# Designing a minibinder for a Lysobacter thioredoxin

The target was a putative thioredoxin from Lysobacter, possibly one domain of a larger protein.

Target sequence: MNDGSHPRFFWQFPMRPIREKGLAEALPDDGRLRILFLWGKDCPNCDIAKGQILLTPERFVWPDVDWMHDNVYEDPGMGTHFGLHGIPAFFVFRGAKKLGRISQWPGTDAFVAAIEKLRAAPAPLDSLQELQG

The starting minibinder had 83 residues: DDERAFDISAPFRDGDRRYYLRIDGHRVDLSDEAGYAVFRHDGYTFYFWLNDDGDWKGFAQPEDDPNRAFPLHFENGRIRRLR

This is the structural model for those sequences.
């Protein structure tokens, strides 16, 4: 298949390929976080995400996190499942529970910080804003 | 002004599966093994690769603000910011 994208990304940074049809089976209740990377052809921001990951790949590997991916042009059901309005998109799960969504690529530092926050128990940010206001 | 001109050449073949290009006169080698190349120049980090269609693609990011990364457009031996 010729998708016009970065052809060696998944060779250099492996992720488990999944389809929407198999998503539920890919999310066992084992305590691990799973990041689902949704991407497609002719997506410059997907290519920037892939490239920035390859610049510092060690920053995107955690002992308690598994990466998964799906090309939504080859699997339109996945886009329908999440009601996608754009790519790249990243969904973070623990078991079947969706913990968060990162829409658009925010850059390495912001992405890593978001995942680190989800790996820990989230703090109630609304409480901090009320104390300041 | 967001219109930035980097003098980036069209890629050249330098062997069976080896390519290079030049950025403001500096040679950047692109090896088939890695599938991409990284080059720091003029306060930017450049990232280039050859896609499955045989077209060179790339992006640049400012060193002082990598969140302002932007894709590059290759045309007639010049690169322009897409935005």
């Amino acid at each position: 298949m010729n998708d016009g994208s970065h052809p060696r990304f998944f060779w250099q940074f492996p992720m488990r390929p999944i389809r929407e049809k198999g998503l539920a089976e890919a999310l066992p209740d084992d305590g691990r976080l799973r990041i689902l990377f949704l991407w497609g052809k002719d997506c410059p921001n997907c290519d920037i995400a892939k490239g920035q990951i390859l610049l510092t790949p060690e920053r995107f590997v955690w002992p308690d996190v598994d990466w998964m991916h799906d090309n939504v042009y080859e699997d339109p059901g996945m886009g329908t499942h999440f009601g996608l309005h754009g790519i790249p998109a990243f969904f973070v799960f623990r078991g079947a529970k969706k913990l968060g969504r990162i829409s658009q690529w925010p850059g390495t530092d912001a992405f890593v910080a978001a995942i680190e926050k989800l790996r820990a128990a989230p703090a109630p940010l609304d409480s901090l804003q009320e104390l300041q206001g | 002004d967001d219109e930035r001109a980097f003098d980036i050449s069209a890629p050249f073949r330098d062997g069976d599966r080896r390519y290079y290009l030049r950025i403001d006169g500096h040679r950047v080698d692109l090896s088939d093994e890695a599938g991409y190349a990284v080059f720091r120049h003029d306060g930017y980090t450049f990232y280039f690769w050859l896609n499955d269609d045989g077209d060179w693609k790339g992006f640049a990011q400012p060193e002082d603000d990598p969140n302002r990364a932007f894709p590059l457009h290759f045309e007639n031996g010049r690169i322009r910011r897409l935005r």

The target's site comprised its N-terminal loop (N2 to R8), helical Q12, a largely helical stretch from P44 to L55, and a loop and helix from P106 to A110. All structures and binding effects here were predicted by computation, not measured. Each step made swaps in the binder and compared the variant with the working design, the best so far.

## 1. A34L + Y47L

The A34L + Y47L variant was predicted to engage the target less strongly than the starting design. Binder L34 kept the backbone hydrogen bond to target Q12. Binder L47 still lay against target G51 and L55, but lost tyrosine's packing and hydrogen bond with target H6, a plausible cost.

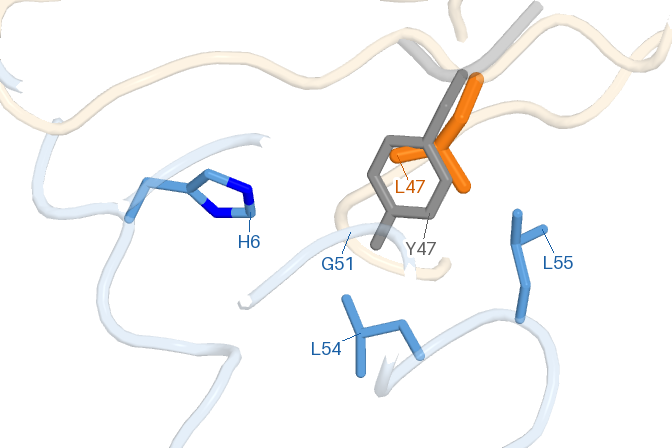
Y47L near target H6, G51, L54 and L55, with the old side chain gray, the new one orange and target residues blue. The close-ups each come from a single predicted structure, whose polar contacts are dashed; the text counts only contacts that most of the models share.

## 2. D55K + R80L

Carrying D55K + R80L, the binder was impaired in predicted binding. Neither strand position touched the target steadily before or after, and binder N67 gained contact with target G107, so the contacts did not explain the loss.

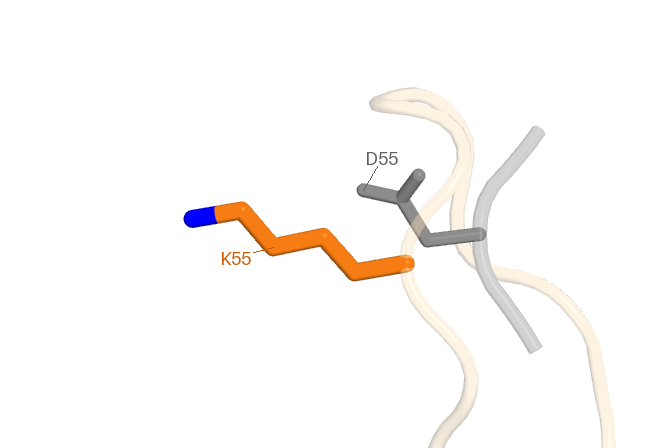
D55K, with no target residue close enough to draw.

## 3. Y36R + A69L

The Y36R + A69L change seemed to hurt predicted binding badly, leaving no reliable placement on the target. Binder loop residues Y36 and A69 had rested on target H6 and L54, and on target I48, respectively. Arginine may have suited that partly nonpolar patch poorly, or leucine may have crowded I48.

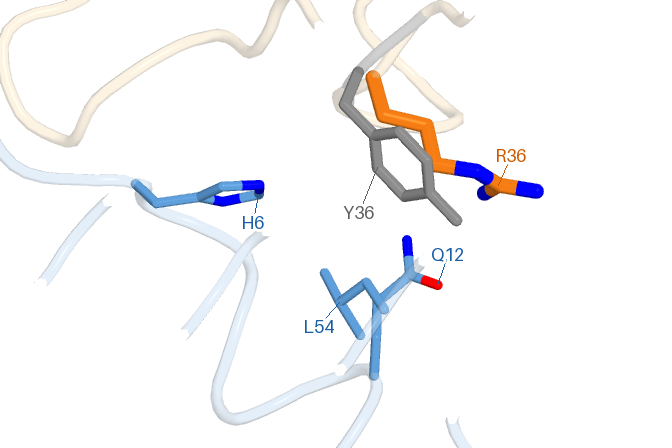
Y36R laid onto the earlier pose, near target H6, Q12 and L54.

## 4. A34P + A69K

The A34P + A69K variant bound far less strongly in the model, and its position became uncertain. Proline restricts the backbone and lacks an amide hydrogen, which could have disrupted binder A34's bond to target Q12. Lysine also brought bulk and charge where alanine had met target I48.

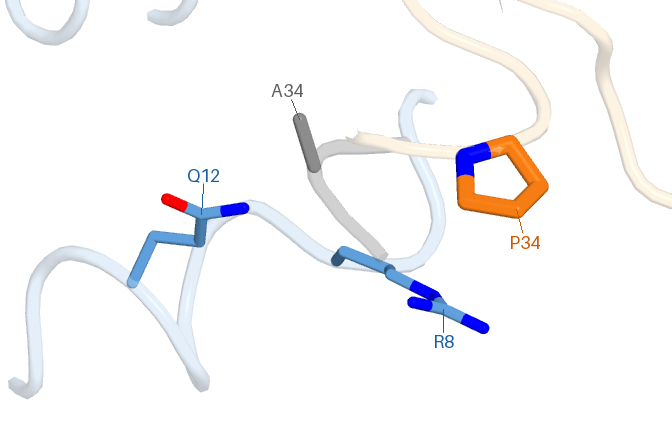
A34P laid onto the earlier pose, near target R8 and Q12.

## 5. F59L + P71I

With F59L + P71I, computed binding was impaired. Binder F59 had spread from its strand across target I48, G51 and Q52, whereas leucine only grazed that helix. Binder I71 met target I48 instead of P44. Contacts shifted elsewhere too, suggesting that the binder had settled differently.

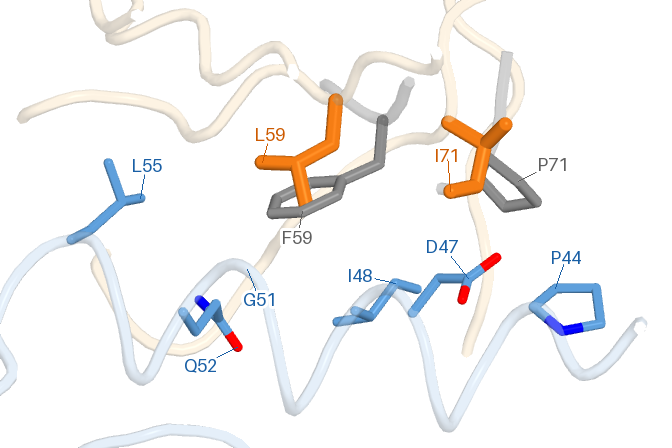
F59L and P71I near target P44, I48, G51 and Q52.

## 6. Q61D + P66I

The Q61D + P66I change appeared very harmful, and no dependable complex was predicted. Binder Q61 and the backbone of P66 had both hydrogen-bonded to target Q52. The shorter, charged aspartate may have failed to replace glutamine, while removing proline may have loosened the loop.

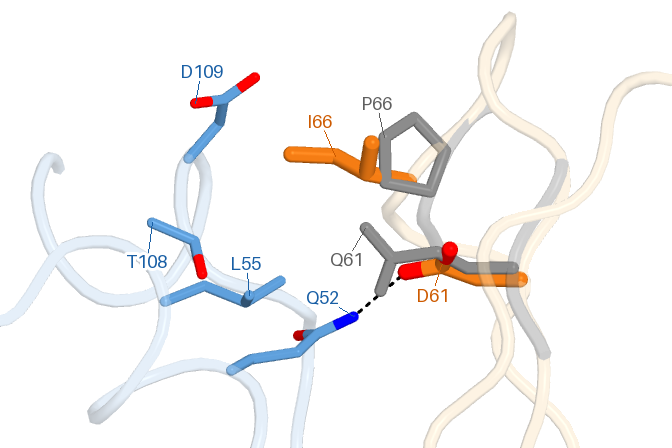
Q61D and P66I near target Q52, L55, T108 and D109.

## 7. T45L + N67D

The T45L + N67D variant was predicted to engage the target more strongly, and became the working design. Binder T45 had made no steady contact, but leucine reached from the strand to target L55, plausibly burying more nonpolar surface. Binder D67, like asparagine, only brushed target P106, G107 and T108. Neither swap was tested alone.

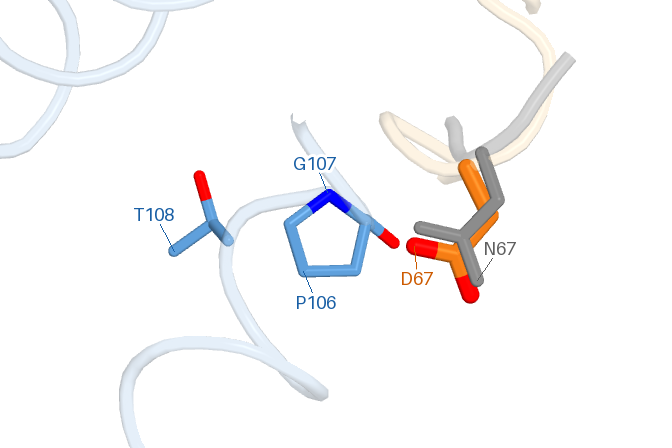
N67D near target P106, G107 and T108.

## 8. Y36N + L45W

Carrying Y36N + L45W, the binder was greatly impaired in the prediction and lacked a trustworthy pose. Small, polar asparagine probably could not cover target L54 as tyrosine had, and tryptophan may have been too large beside target L55.

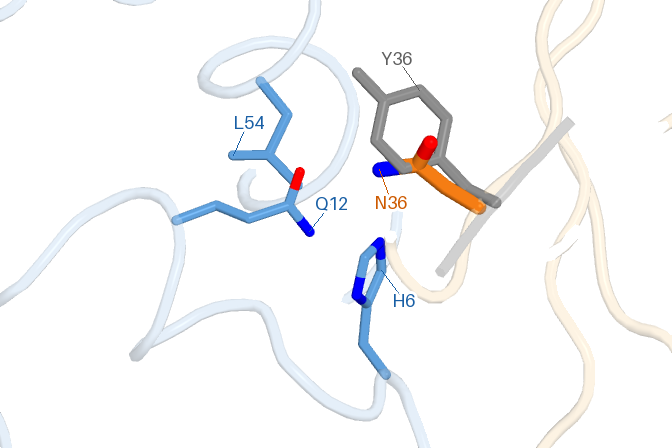
Y36N near target H6, Q12 and L54.

## 9. N51F + P66I

The N51F + P66I change seemed to hurt modelled binding. Binder F51 extended asparagine's contact with target S5 to N2, H6 and P7, while I66 kept the backbone bond to target Q52 and added packing on T108. However, binder W49 lost its hydrogen bond to the target S5 backbone, which may have outweighed the added contact.

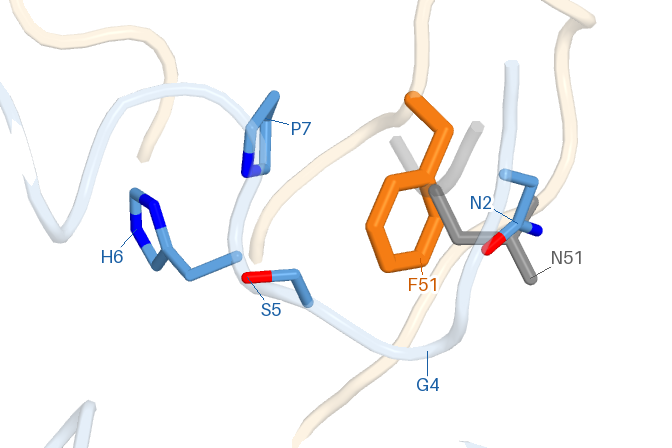
N51F near target N2, S5, H6 and P7.

## 10. W49T + A69E

The W49T + A69E variant was predicted to bind far less strongly, with no clear docking position. Binder W49 had bonded to the target S5 backbone and packed against H6 and D47, a span threonine could hardly cover. Glutamate also placed a charge where alanine had touched nonpolar target I48.

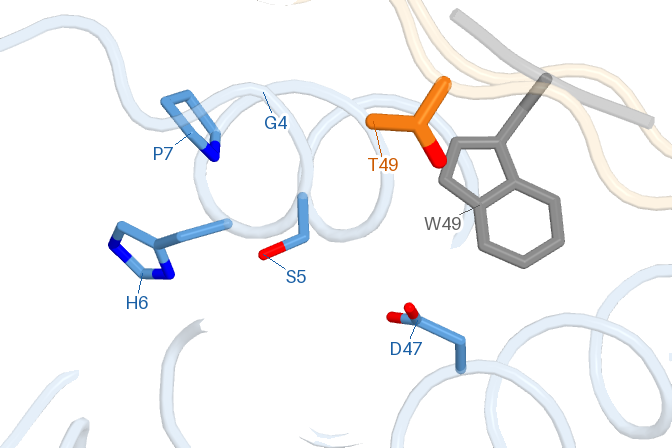
W49T near target S5, H6, P7 and D47.

## 11. D52E + F59Y

With D52E + F59Y, predicted binding was greatly impaired. Binder E52 lost aspartate's contact with target N2 but formed a backbone bond with G4. Binder Y59 kept target I48 and bonded to the Q52 backbone, yet lost packing on G51 and Q52. The added hydroxyl may have displaced the ring, although the glutamate could also have contributed.

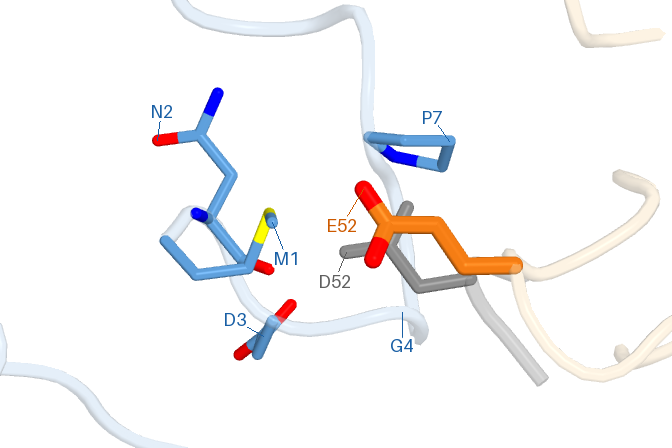
D52E near target N2, D3, G4 and P7.

## 12. Y36L + F59L

The Y36L + F59L change seemed to hurt severely, and the predicted placement became unreliable. Leucines replaced the rings that had covered target L54 and the patch around G51. F59L had retained a pose in step 5, hinting that losing Y36 added to the damage.

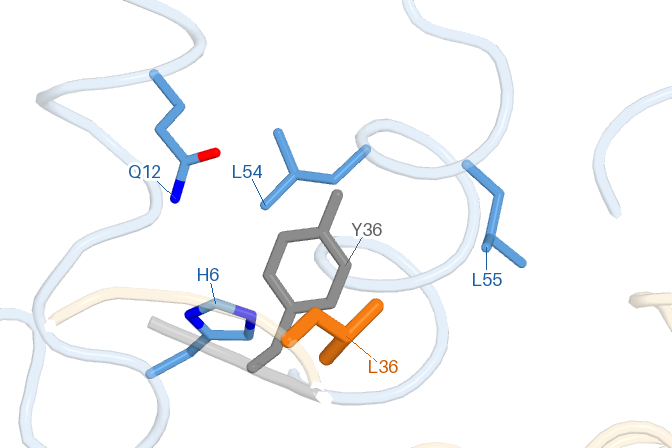
Y36L laid onto the earlier pose, near target H6, L54 and L55.

## 13. E33S + F59V

The E33S + F59V variant engaged the target far less strongly in the model and yielded no convincing complex. Binder E33 had bonded to target R8 through the backbone, which serine could in principle preserve. The likelier problem was valine, too short to replace phenylalanine over target I48, G51 and Q52.

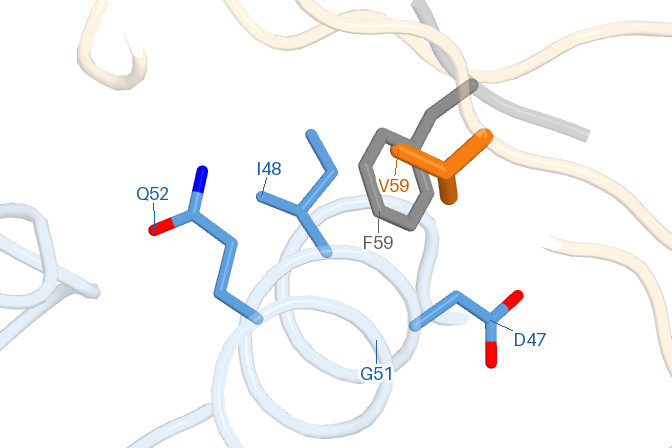
F59V near target D47, I48, G51 and Q52.

## 14. Y19A + N51D

Carrying Y19A + N51D, the binder was improved in predicted binding and became the working design. Binder position 19 made no steady contact either way, and D51 touched target S5 as asparagine had. The gains lay elsewhere: binder P66 met target D109, and binder D67 bonded to the target A110 backbone. The effect may have been indirect, and could not be assigned to either swap.

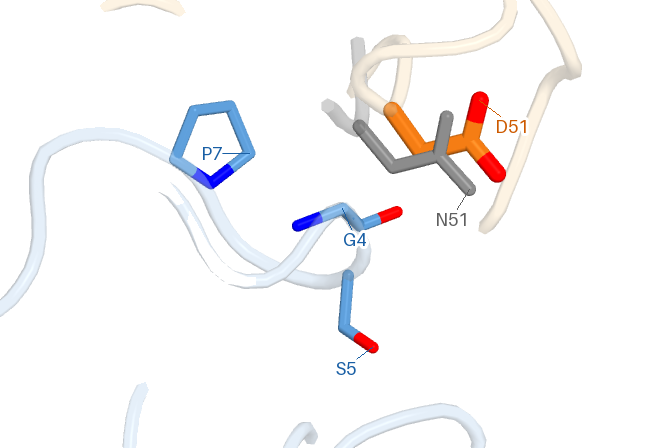
N51D near target G4, S5 and P7.

## 15. A34L + Y47F

The A34L + Y47F change appeared to weaken computed binding. Binder L34 retained the bond to target Q12. Binder F47 preserved the packing on target H6, G51 and L55, but had no hydroxyl to bond with H6, echoing step 1.

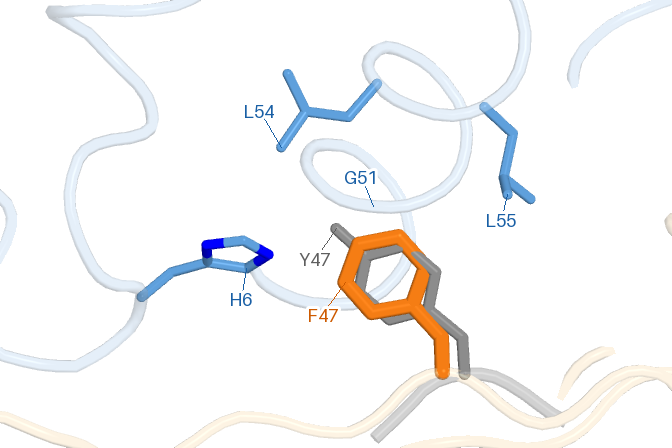
Y47F near target H6, G51, L54 and L55.

## 16. Y20Q + P66S

The Y20Q + P66S variant was predicted to engage the target less strongly. Binder position 20 had no steady contact. Binder S66 kept the bond to target Q52 and gained one to the T108 backbone, but neighboring D67 lost its bonds to the target T108 and D109 backbone. Proline had perhaps held this loop in a useful shape.

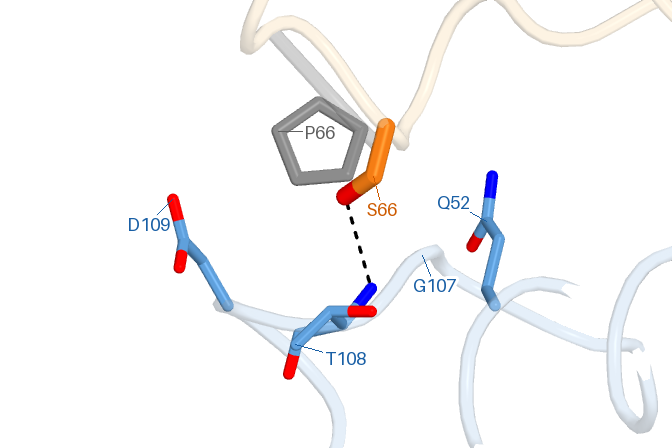
P66S near target Q52, G107, T108 and D109.

## 17. Y47F + L50Q

With Y47F + L50Q, modelled binding was impaired. Binder position 50 only skimmed target P7 in either form. Binder F47 added packing on target L54 but again lacked the hydrogen bond to H6, consistent with a role for the hydroxyl.

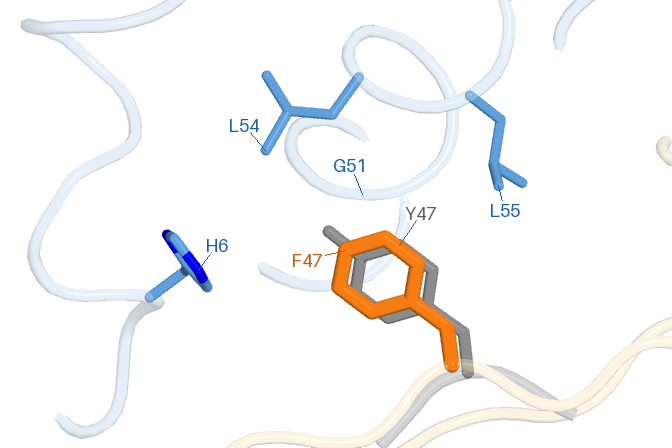
Y47F beside target H6, G51, L54 and L55.

## 18. A34L + L50Q

The A34L + L50Q change seemed to hurt predicted binding. The swapped residues kept their contacts with target Q12 and P7, while binder D51 lost target S5 and binder P66 lost target D109. The cause was unclear, but this loss with Y47 intact meant that its hydroxyl might not fully explain the earlier ones.

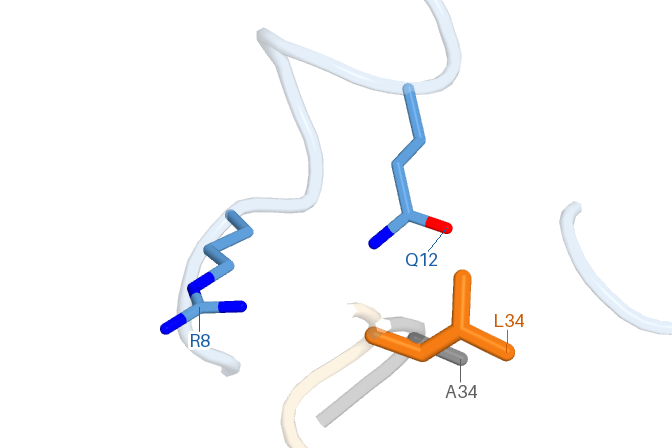
A34L near target R8 and Q12.

## 19. R18L + P66S

The R18L + P66S variant was expected to bind less strongly than the working design. Binder position 18 made no steady contact. Binder S66 again bonded to the target T108 backbone while D67 lost its own bond there, supporting the inference that proline organized the loop.

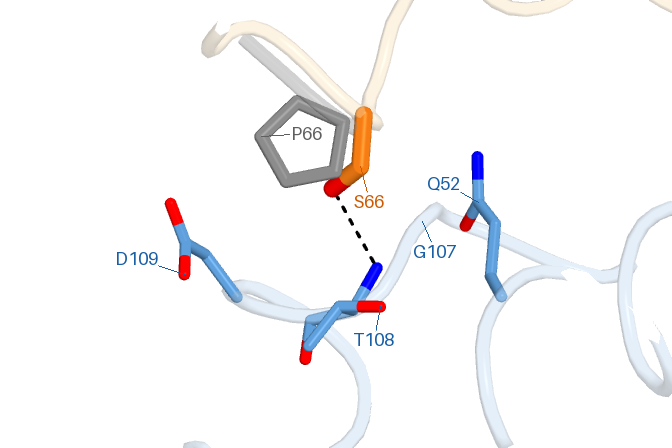
P66S beside target Q52, G107, T108 and D109.

## What this target wanted from a binder

The best design came from step 14 and carried Y19A + T45L + N51D + N67D. Its interface was modelled confidently, and its predicted binding was far better than the start's.

Final sequence: DDERAFDISAPFRDGDRRAYLRIDGHRVDLSDEAGYAVFRHDGYLFYFWLDDDGDWKGFAQPEDDPDRAFPLHFENGRIRRLR

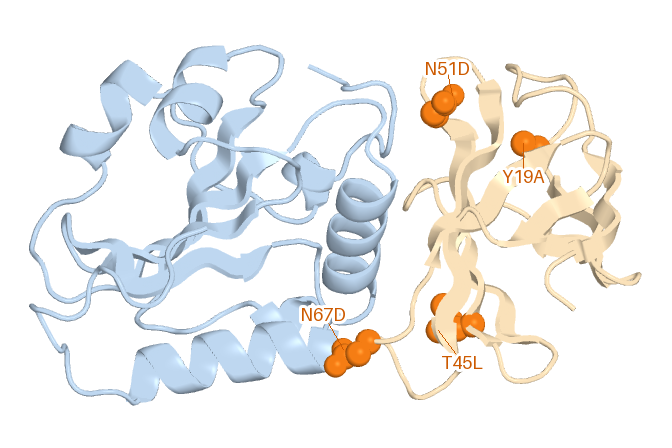
The final complex, with the target pale blue, the binder pale orange and side chains differing from the start as orange spheres.

Because swaps came in pairs, individual preferences remained inferences. The predictions favored an aromatic core on the binder: Y36 against target L54, Y47 packing on G51 and L55 while bonding to H6, W49 spanning S5, H6 and D47, and F59 over I48, G51 and Q52.

Around that core, they favored binder Q61 and P66 bonding to target Q52, small A69 against I48, and P71 against P44. The backbone of binder residues 32 to 34 held target R8 and Q12. Binder D51 and D52 met the target's N-terminal loop, while D67 bonded to the backbone of target T108 to A110 despite the nearby like charge of D109. Binder L45 arrived with an improvement, although its contact with target L55 was not steady in the final model.

The predictions disfavored variants that replaced the aromatics, even conservatively, put bulk or charge at binder position 69, or removed P66. Extra contacts alone did not ensure better predicted binding.